The starting design is a 71-residue helical minibinder that rests its third and fourth helices against RsmD, the bacterial 16S rRNA (guanine(966)-N(2))-methyltransferase. All structures and binding outcomes here are computer predictions, not measurements.

Target sequence: MRVIAGSARGRRLKSVPGTNTRPTTDRVKENLFNILGSAVNNAAFLDLFAGNGGVGIEALSRGARSAVFIDKSRTCTKMIRTNLEIVGFLDRAQVYTNDVLQALGILGRKGQQFDLIFLDPPYQSGLVEKALVQISSSNLLTPGGLVIAEYGKKEEIIQFALNLSRVREQQYGDTVLGFYRAEED

Starting binder: DSDEDLINIAIEMGLDQETIDMLAELIRYIREHGLRHTERVLRKIARRLKRGKITAEEFRERLEQLRDVLQ

Computed backbone of the complex, before any changes:
Amino acid sequence: MRVIAGSARGRRLKSVPGTNTRPTTDRVKENLFNILGSAVNNAAFLDLFAGNGGVGIEALSRGARSAVFIDKSRTCTKMIRTNLEIVGFLDRAQVYTNDVLQALGILGRKGQQFDLIFLDPPYQSGLVEKALVQISSSNLLTPGGLVIAEYGKKEEIIQFALNLSRVREQQYGDTVLGFYRAEED
Amino acid sequence: DSDEDLINIAIEMGLDQETIDMLAELIRYIREHGLRHTERVLRKIARRLKRGKITAEEFRERLEQLRDVLQ
Repeated sequence: MRVIAGSARGRRLKSVPGTNTRPTTDRVKENLFNILGSAVNNAAFLDLFAGNGGVGIEALSRGARSAVFIDKSRTCTKMIRTNLEIVGFLDRAQVYTNDVLQALGILGRKGQQFDLIFLDPPYQSGLVEKALVQISSSNLLTPGGLVIAEYGKKEEIIQFALNLSRVREQQYGDTVLGFYRAEED
Repeated sequence: DSDEDLINIAIEMGLDQETIDMLAELIRYIREHGLRHTERVLRKIARRLKRGKITAEEFRERLEQLRDVLQ
């Protein structure tokens, strides 16, 4: 897996052995950031179920102001820190080893907000829906912000989570990106 | 005053007693724990119900979502 664009373009990121092949992951990541476009500039980015940090690091490379990475696996969060060090972004990042739903509550009680939130939990875990509801109830999304969920094409994911509604869905093979925004009154 | 408007909206829209009871319990929990943003979210959802933008069934589903997260 590599950084596709921005200040770290072409840098290779380390992965946990047995991870996805580069072409599939790079394709989805490229299409995501093409859709996000200039929304990444100076964004506060939250990468949930972050794995090796590839999505959040891409955001930083493309001009995000900061990124927070959360994964419950210490192996993953150590890899995220290694990758952040490789690309020189450690000073704009925070990395937490924690259960994602618990971390979302903590961030909400601290009053933190994000312009872009990405989540990629294990397929068919029910965690997409729980995270979306927690994001809404914890006031984590800035006005005009976006939540992006990655899920499998065979999964039936909710259209709405409290005041968040899916406004766009994009399919890439067996992978779907769902885009959620706060509903207008 | 505006604080009890959520229950009044639910009654005016003809929601069943089970849903009204769930809403009342959630409101008590939210206020007891000072969850001011969550209360604002509920008020937005209730306005959408009142304006016909969401159905009574959709409103109930959103209450169940909130209940499950707050446990």

The site has a hydrophobic center, made of the target's Val133, Phe160 and Leu162. On one side lies a polar stretch from Ser136 to Asn139, and on another the acidic tail, Glu183 to Asp185. Binder helix 3 runs from the polar stretch past Leu162 to the tail, while helix 4 covers the center. Any residue numbered above 71 belongs to the target. Mutations are always in the binder, and each step starts from the best design so far, called the template.

The first step is H37Y, in helix 3. His37 lies against the target's Asn139 and hydrogen bonds to it and to the backbone of Ser136. The mutation is predicted to boost binding and enters the template. Tyr37 makes neither hydrogen bond but spreads across Ser137, Ser138 and Asn139, so broader coverage probably outweighs the lost polar contacts.

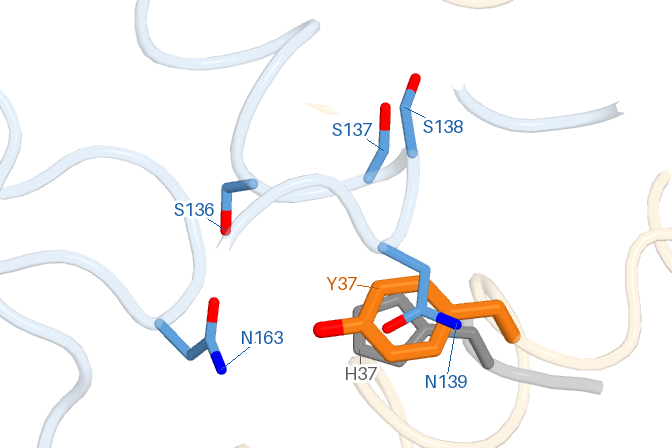
H37Y, with the old side chain in gray, the new one in orange, and the target's Ser136 to Asn139 and Asn163 in blue. In every panel, a dashed line is a polar contact in that particular model; the text follows the consensus of the predictions, so the two can differ.

I45V shortens a helix 3 side chain that rests on the target's Leu162. Predicted binding is about the same, and the template keeps isoleucine. Valine only grazes Leu162 and Asn163, and the binder's Glu61 loses contact with Phe160. The extra carbon seems to contribute little.

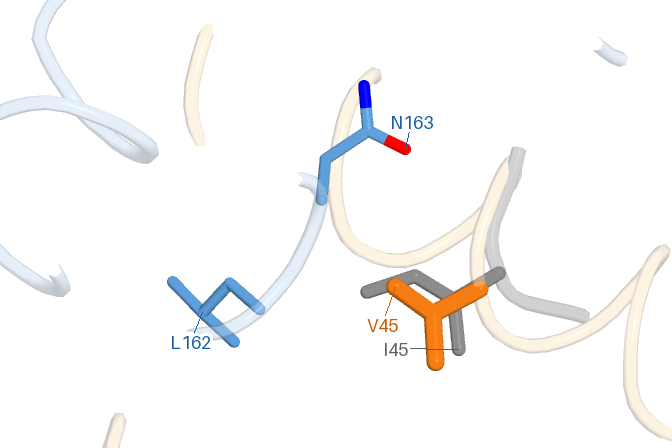
I45V beside the target's Leu162 and Asn163.

Farther along helix 3, R51N replaces an arginine that just brushes the target's Asp185. The complex is predicted to be about as stable as before, so the template stands. Asn51 has no lasting contact with the target, which suggests a peripheral position.

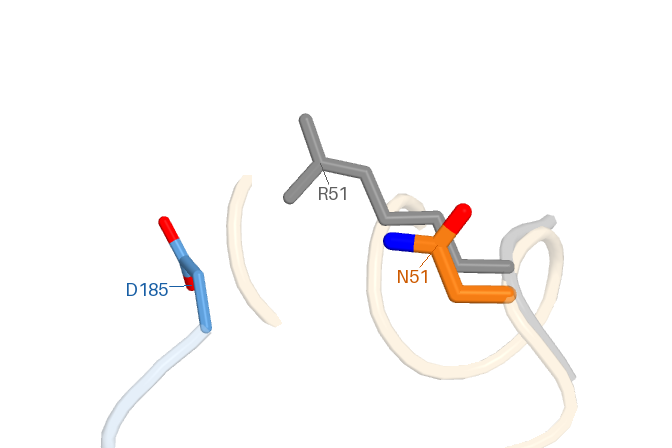
R51N near the target's Asp185.

The next step combines Y37F, R48A, K53Y and R62S. Tyr37 covers the polar stretch, and Lys53, in a loop, has no regular partner on the target. Arg48 and Arg62 both form salt bridges with Glu183 and hydrogen bond to the target backbone, at Glu184 and Leu162 respectively. Arg62 also lies along Phe160 and Leu162. Together the mutations are predicted to destabilize the complex severely, and they are discarded. The binder can no longer be placed reliably. Losing both arginines is a plausible cause, but this step cannot separate the four changes.

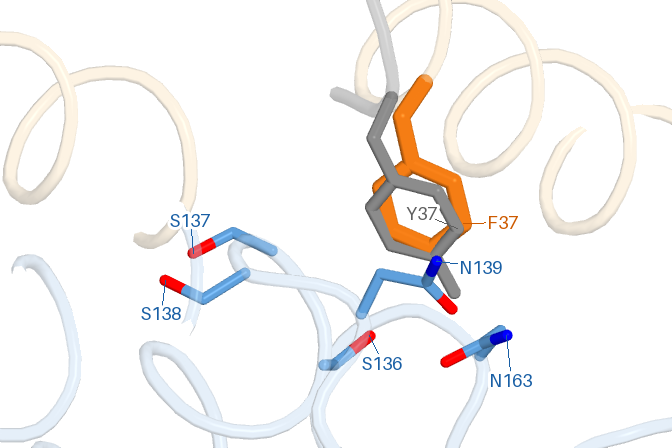
Y37F with the target's Ser136 to Asn139 and Asn163.

K44R, E61K, Q65F and V69F also come as a group. Lys44 skims the target's Asn163 and Asp185, Glu61 touches Phe160, and Val69 meets Val133 and Gln134. Gln65 sits against Val133 and hydrogen bonds to the backbone of Phe160 and Leu162. The prediction is greatly diminished binding, and the template is retained. No dependable arrangement emerges. Phenylalanine cannot make glutamine's hydrogen bonds, and two new rings may crowd Val133, though neither effect is isolated.

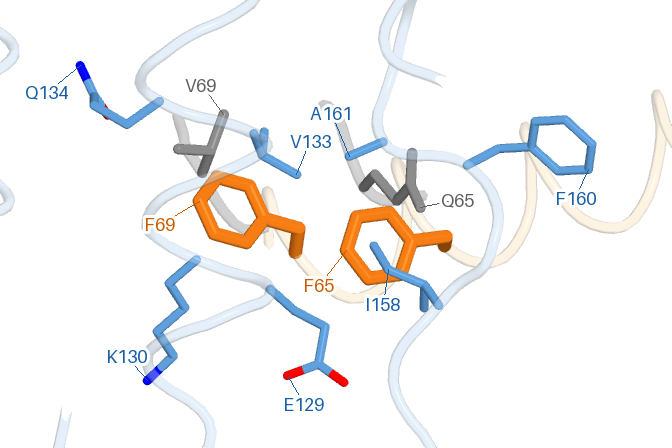
Q65F and V69F among target residues including Val133, Gln134 and Phe160.

K44R is then made alone, at the lysine that lightly touches Asn163 and Asp185. It leaves predicted binding essentially unchanged and is not kept. Arg44 forms a salt bridge with Asp185, while the binder's Thr38 loses its hydrogen bond to the Ser137 backbone. The two effects may cancel, or an ion pair at the end of the target chain may be worth little.

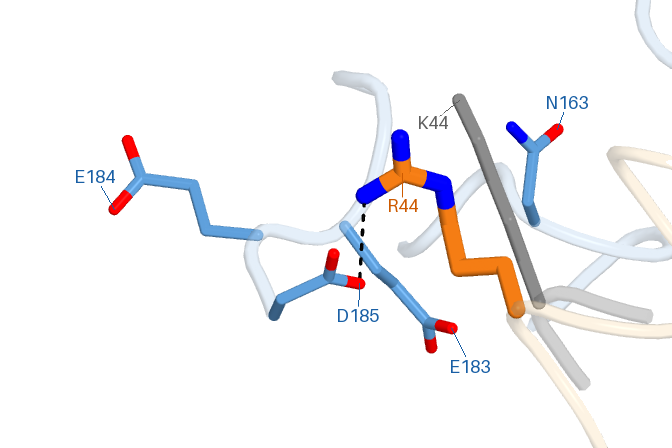
K44R beside the target's Asn163 and Glu183 to Asp185.

R62V changes the helix 4 arginine that lies along Phe160 and Leu162, bonds to the Leu162 backbone and pairs with Glu183. This mutation is predicted to destabilize the complex sharply and is dropped. The bound geometry becomes uncertain. Arginine offers a long nonpolar stem and a charged, hydrogen-bonding tip, and a short valine probably replaces neither adequately.

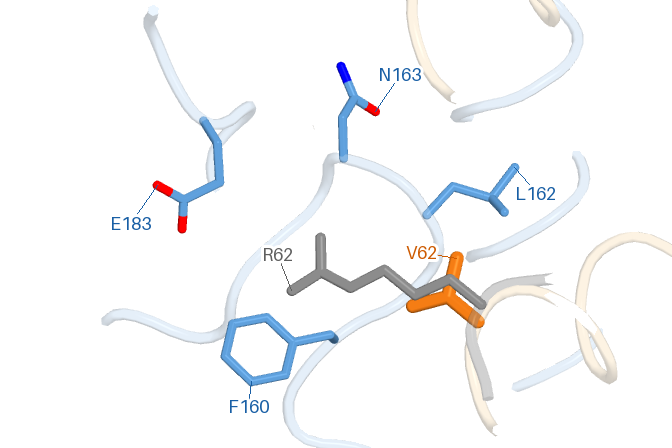
R62V with the target's Phe160, Leu162, Asn163 and Glu183.

R47E reverses the charge of a helix 3 residue that forms a salt bridge with the target's Asp185. Little change in binding is predicted, and Arg47 stays. Glu47 makes no persistent target contact, and Thr38 loses its bond to Ser137. Pairing with Asp185 from this position appears dispensable.

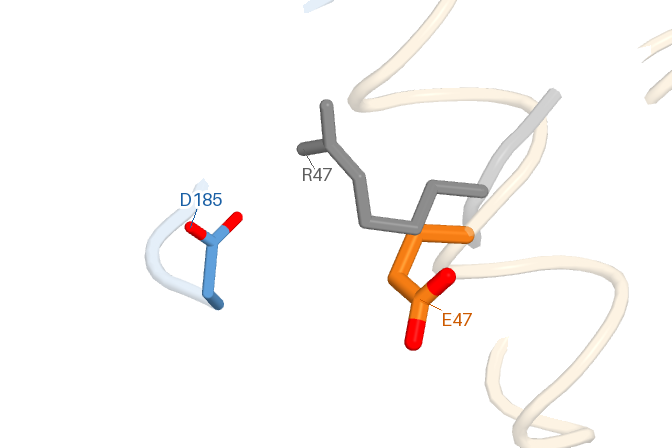
R47E near the target's Asp185.

In Q65Y, an aromatic ring replaces the glutamine that touches Val133 and bonds to the backbone of Phe160 and Leu162. Binding is predicted to diminish steeply, so the template keeps glutamine. The variant finds no well-defined position on the target. An amide can both donate and accept hydrogen bonds along an exposed backbone, and tyrosine probably cannot reproduce that geometry.

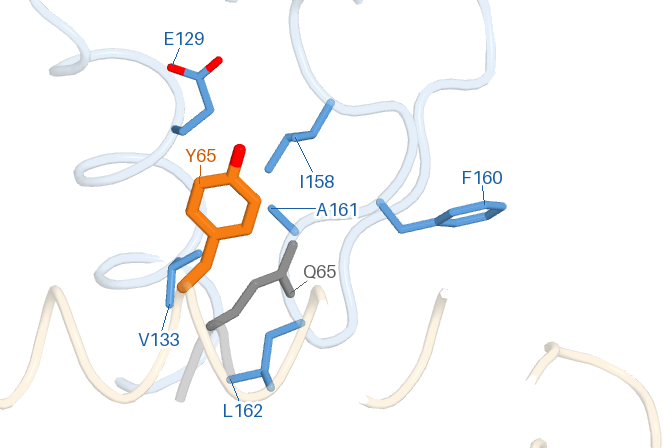
Q65Y among target residues including Val133, Phe160 and Leu162.

The following step brings D1S, D5E, I45V and R48K. Asp1 and Asp5 have no sustained target contacts, Ile45 rests on Leu162, and Arg48 pairs with Glu183 and bonds to the Glu184 backbone. The set is predicted to stabilize the complex, and all four mutations join the template. Val45 still meets Leu162, and Lys48 touches Glu183 and keeps the backbone bond. However, the salt bridges from positions 47 and 48 disappear, and Ser1 and Glu5 remain off the interface. These contacts do not explain the gain, and no single mutation can take the credit.

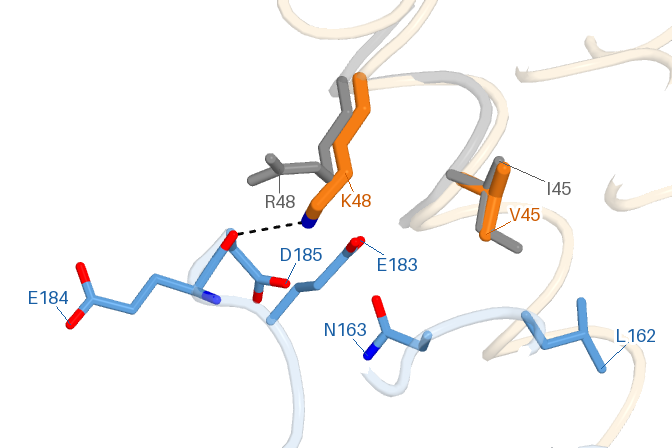
R48K and I45V with the target's Leu162, Asn163 and Glu183 to Asp185.

Q65V puts a small branched residue in place of the glutamine that spans Val133 and the backbone of Phe160 and Leu162. A large destabilization is predicted, and the mutation is set aside. Val65 touches only Ile158. Elsewhere, the binder loses the contacts of Thr38 with Ser137 and Val45 with Leu162, and Lys48 no longer leans on Glu183. Since both a small and a large replacement fare badly, the backbone hydrogen bonds probably matter more than size.

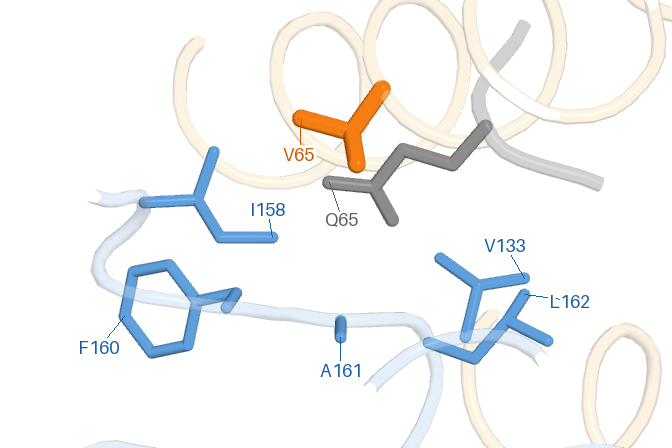
Q65V beside the target's Val133, Ile158 and Phe160 to Leu162.

Next come E5D, E32Q, Y37H and K44R. Glu5 and Glu32 make no consistent target contact, Tyr37 covers Ser137 to Asn139, and Lys44 grazes Asn163 and Asp185. The combination is predicted to diminish binding greatly and is not adopted. His37 touches the same three residues as tyrosine and adds backbone hydrogen bonds at Ser136 and Asn139, while contacts at the other positions are unchanged. Nothing in this pattern accounts for so large a loss.

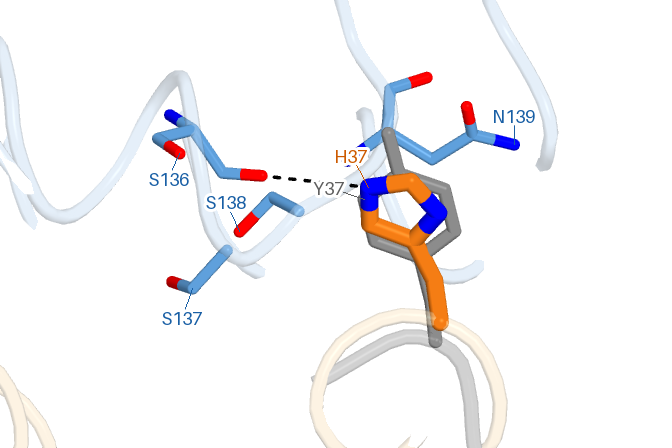
Y37H against the target's Ser136 to Asn139.

K48E reverses the charge of the lysine that touches Glu183 and bonds to the Glu184 backbone. It is predicted to destabilize the complex strongly, and Lys48 remains. No trustworthy bound structure results. The likely reason is repulsion between the new carboxylate and the target's three consecutive acidic residues.

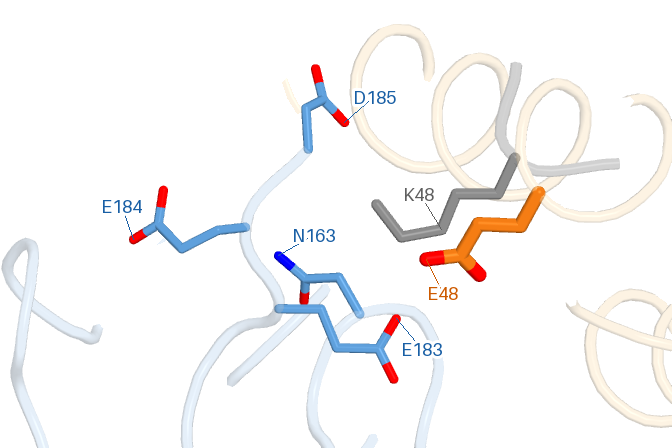
K48E facing the target's Asn163 and Glu183 to Asp185.

Y37H now appears alone, replacing the ring that lies over Ser137, Ser138 and Asn139. The mutation is predicted to diminish binding, so tyrosine stays. His37 keeps those neighbors and bonds to the Ser136 backbone, but the binder's Val45 and Glu58 lose contact with Leu162 and Phe160, respectively. Tyrosine may seat the whole binder better, in agreement with the first step. The loss is smaller than when E5D, E32Q and K44R accompany Y37H, suggesting that those mutations add a cost in that setting.

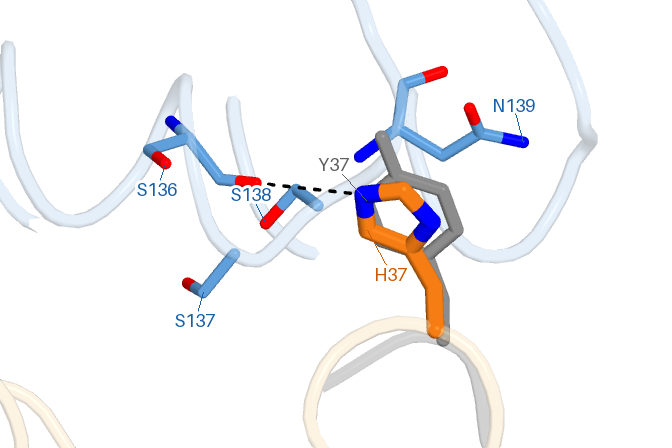
The single mutation Y37H with the target's Ser136 to Asn139.

Another step joins Y37T, K44Y, K48N and R62F. Tyr37 covers the polar stretch, Lys44 brushes Asn163 and Asp185, Lys48 holds the tail, and Arg62 links Phe160, Leu162 and Glu183. Predicted binding is much diminished, and the template is unchanged. The binder's placement is too uncertain to read contacts from. Removing three positive charges near an acidic tail could be responsible, as could losing the tyrosine.

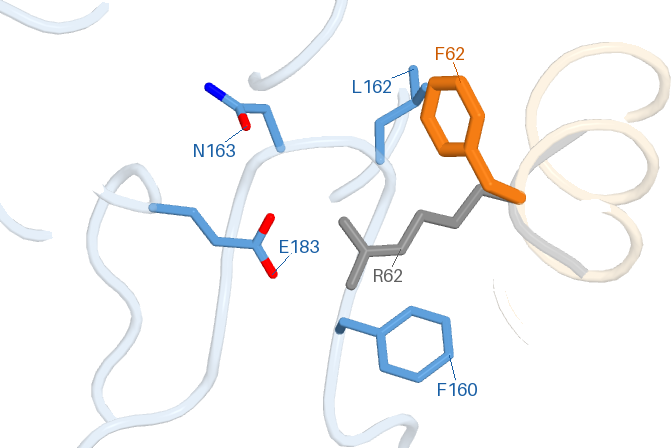
R62F, with the variant laid onto the template's pose, near the target's Phe160, Leu162, Asn163 and Glu183.

R62I substitutes a purely hydrophobic side chain for the arginine that contacts Phe160, Leu162 and Glu183. The complex is predicted to be heavily destabilized, and arginine is retained. Ile62 still sits against Phe160 and Leu162 but makes neither the backbone bond nor the salt bridge. The binder's Lys48 and Lys53 pair with Glu183 instead, and Tyr37 bonds to the Ser136 backbone, while Lys48 releases Glu184 and Val69 leaves Gln134. Hydrophobic contact alone seems insufficient at position 62, even with new salt bridges nearby.

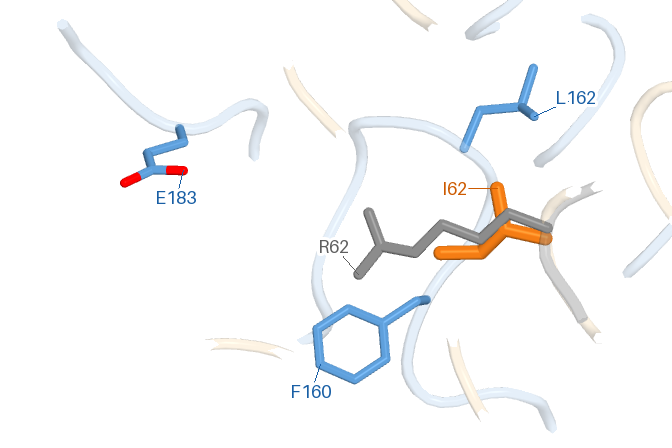
R62I with the target's Phe160, Leu162 and Glu183.

E61I alters a helix 4 glutamate that, in this template, only skims the target's Phe160. The mutation is predicted to boost binding and is carried forward. Ile61 settles against Phe160, and Lys48 gains a hydrogen bond to Asn163 and a salt bridge with Glu183. A branched hydrocarbon probably suits the aromatic ring better than a carboxylate, which is costly to strip of water.

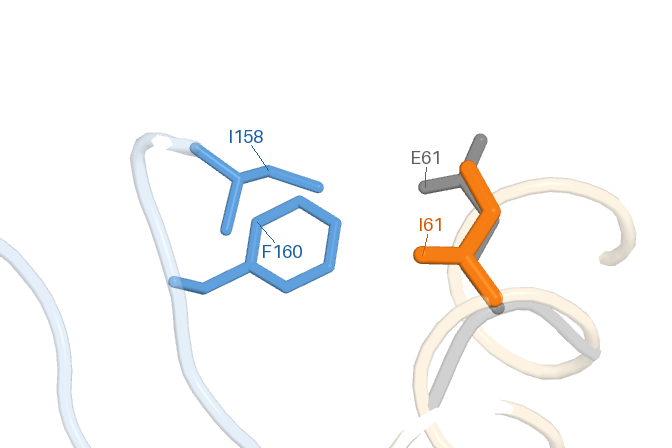
E61I beside the target's Ile158 and Phe160.

T38W, K44H, R62K and Q65Y are made together. In the current template, Thr38 bonds to the Ser137 backbone, Lys44 pairs with Asp185, and Arg62 engages Phe160, Leu162 and Glu183. Gln65 touches Val133 and Ala161 and bonds to Glu129 as well as the backbone of Phe160 and Leu162. This step is predicted to diminish binding drastically and is rejected. It yields no convincing bound arrangement. Q65Y is very damaging alone in an earlier template and may suffice here, so the other three mutations cannot be judged.

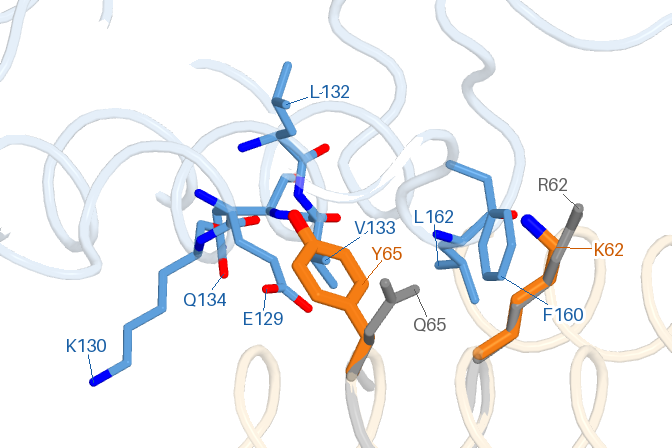
Q65Y and R62K, with the variant laid onto the template's pose, near target residues including Glu129, Val133, Phe160 and Leu162.

The best design overall is the template produced by E61I, which carries D1S, D5E, H37Y, I45V, R48K and E61I. It is predicted to bind far better than the starting design, and its interface is modelled with confidence.

Final binder: SSDEELINIAIEMGLDQETIDMLAELIRYIREHGLRYTERVLRKVARKLKRGKITAEEFRIRLEQLRDVLQ

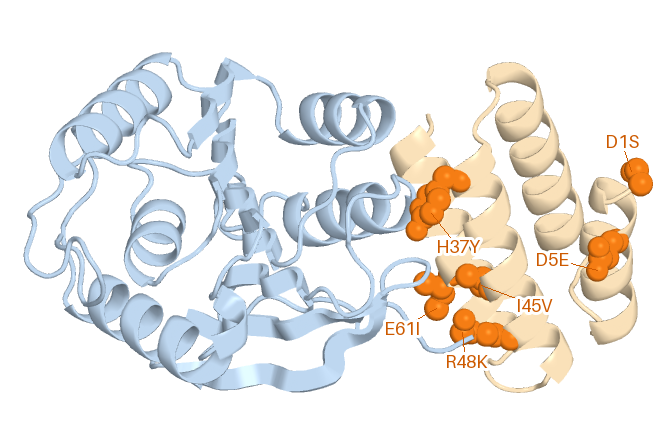
The whole final complex, with the target in pale blue, the binder in pale orange, and side chains that differ from the start as orange spheres.

For this target, the predictions favor a binder that covers the hydrophobic center while hydrogen bonding to the backbone running through it. Two helix 4 residues stand out in that role. Position 62 favors arginine, whose stem lies on Phe160 and Leu162 while its polar groups reach the Leu162 backbone and Glu183. Position 65 favors glutamine, which bonds to the backbone of Phe160 and Leu162. Around them, the binder's aliphatic residues complete the cover: Val41, Val45 and Leu66 on Leu162, Val69 on Val133, and Ile61, preferred over glutamate, on Phe160.

On helix 3, the predictions favor tyrosine over histidine at position 37, across the polar stretch, and a positive side chain at position 48, facing the acidic tail. Position 45 accepts valine or isoleucine, and the single mutations at 44, 47 and 51, all near Asp185, make little predicted difference. The changes to avoid are a negative charge at 48, a hydrophobic replacement for Arg62, and an aromatic or small nonpolar replacement for Gln65.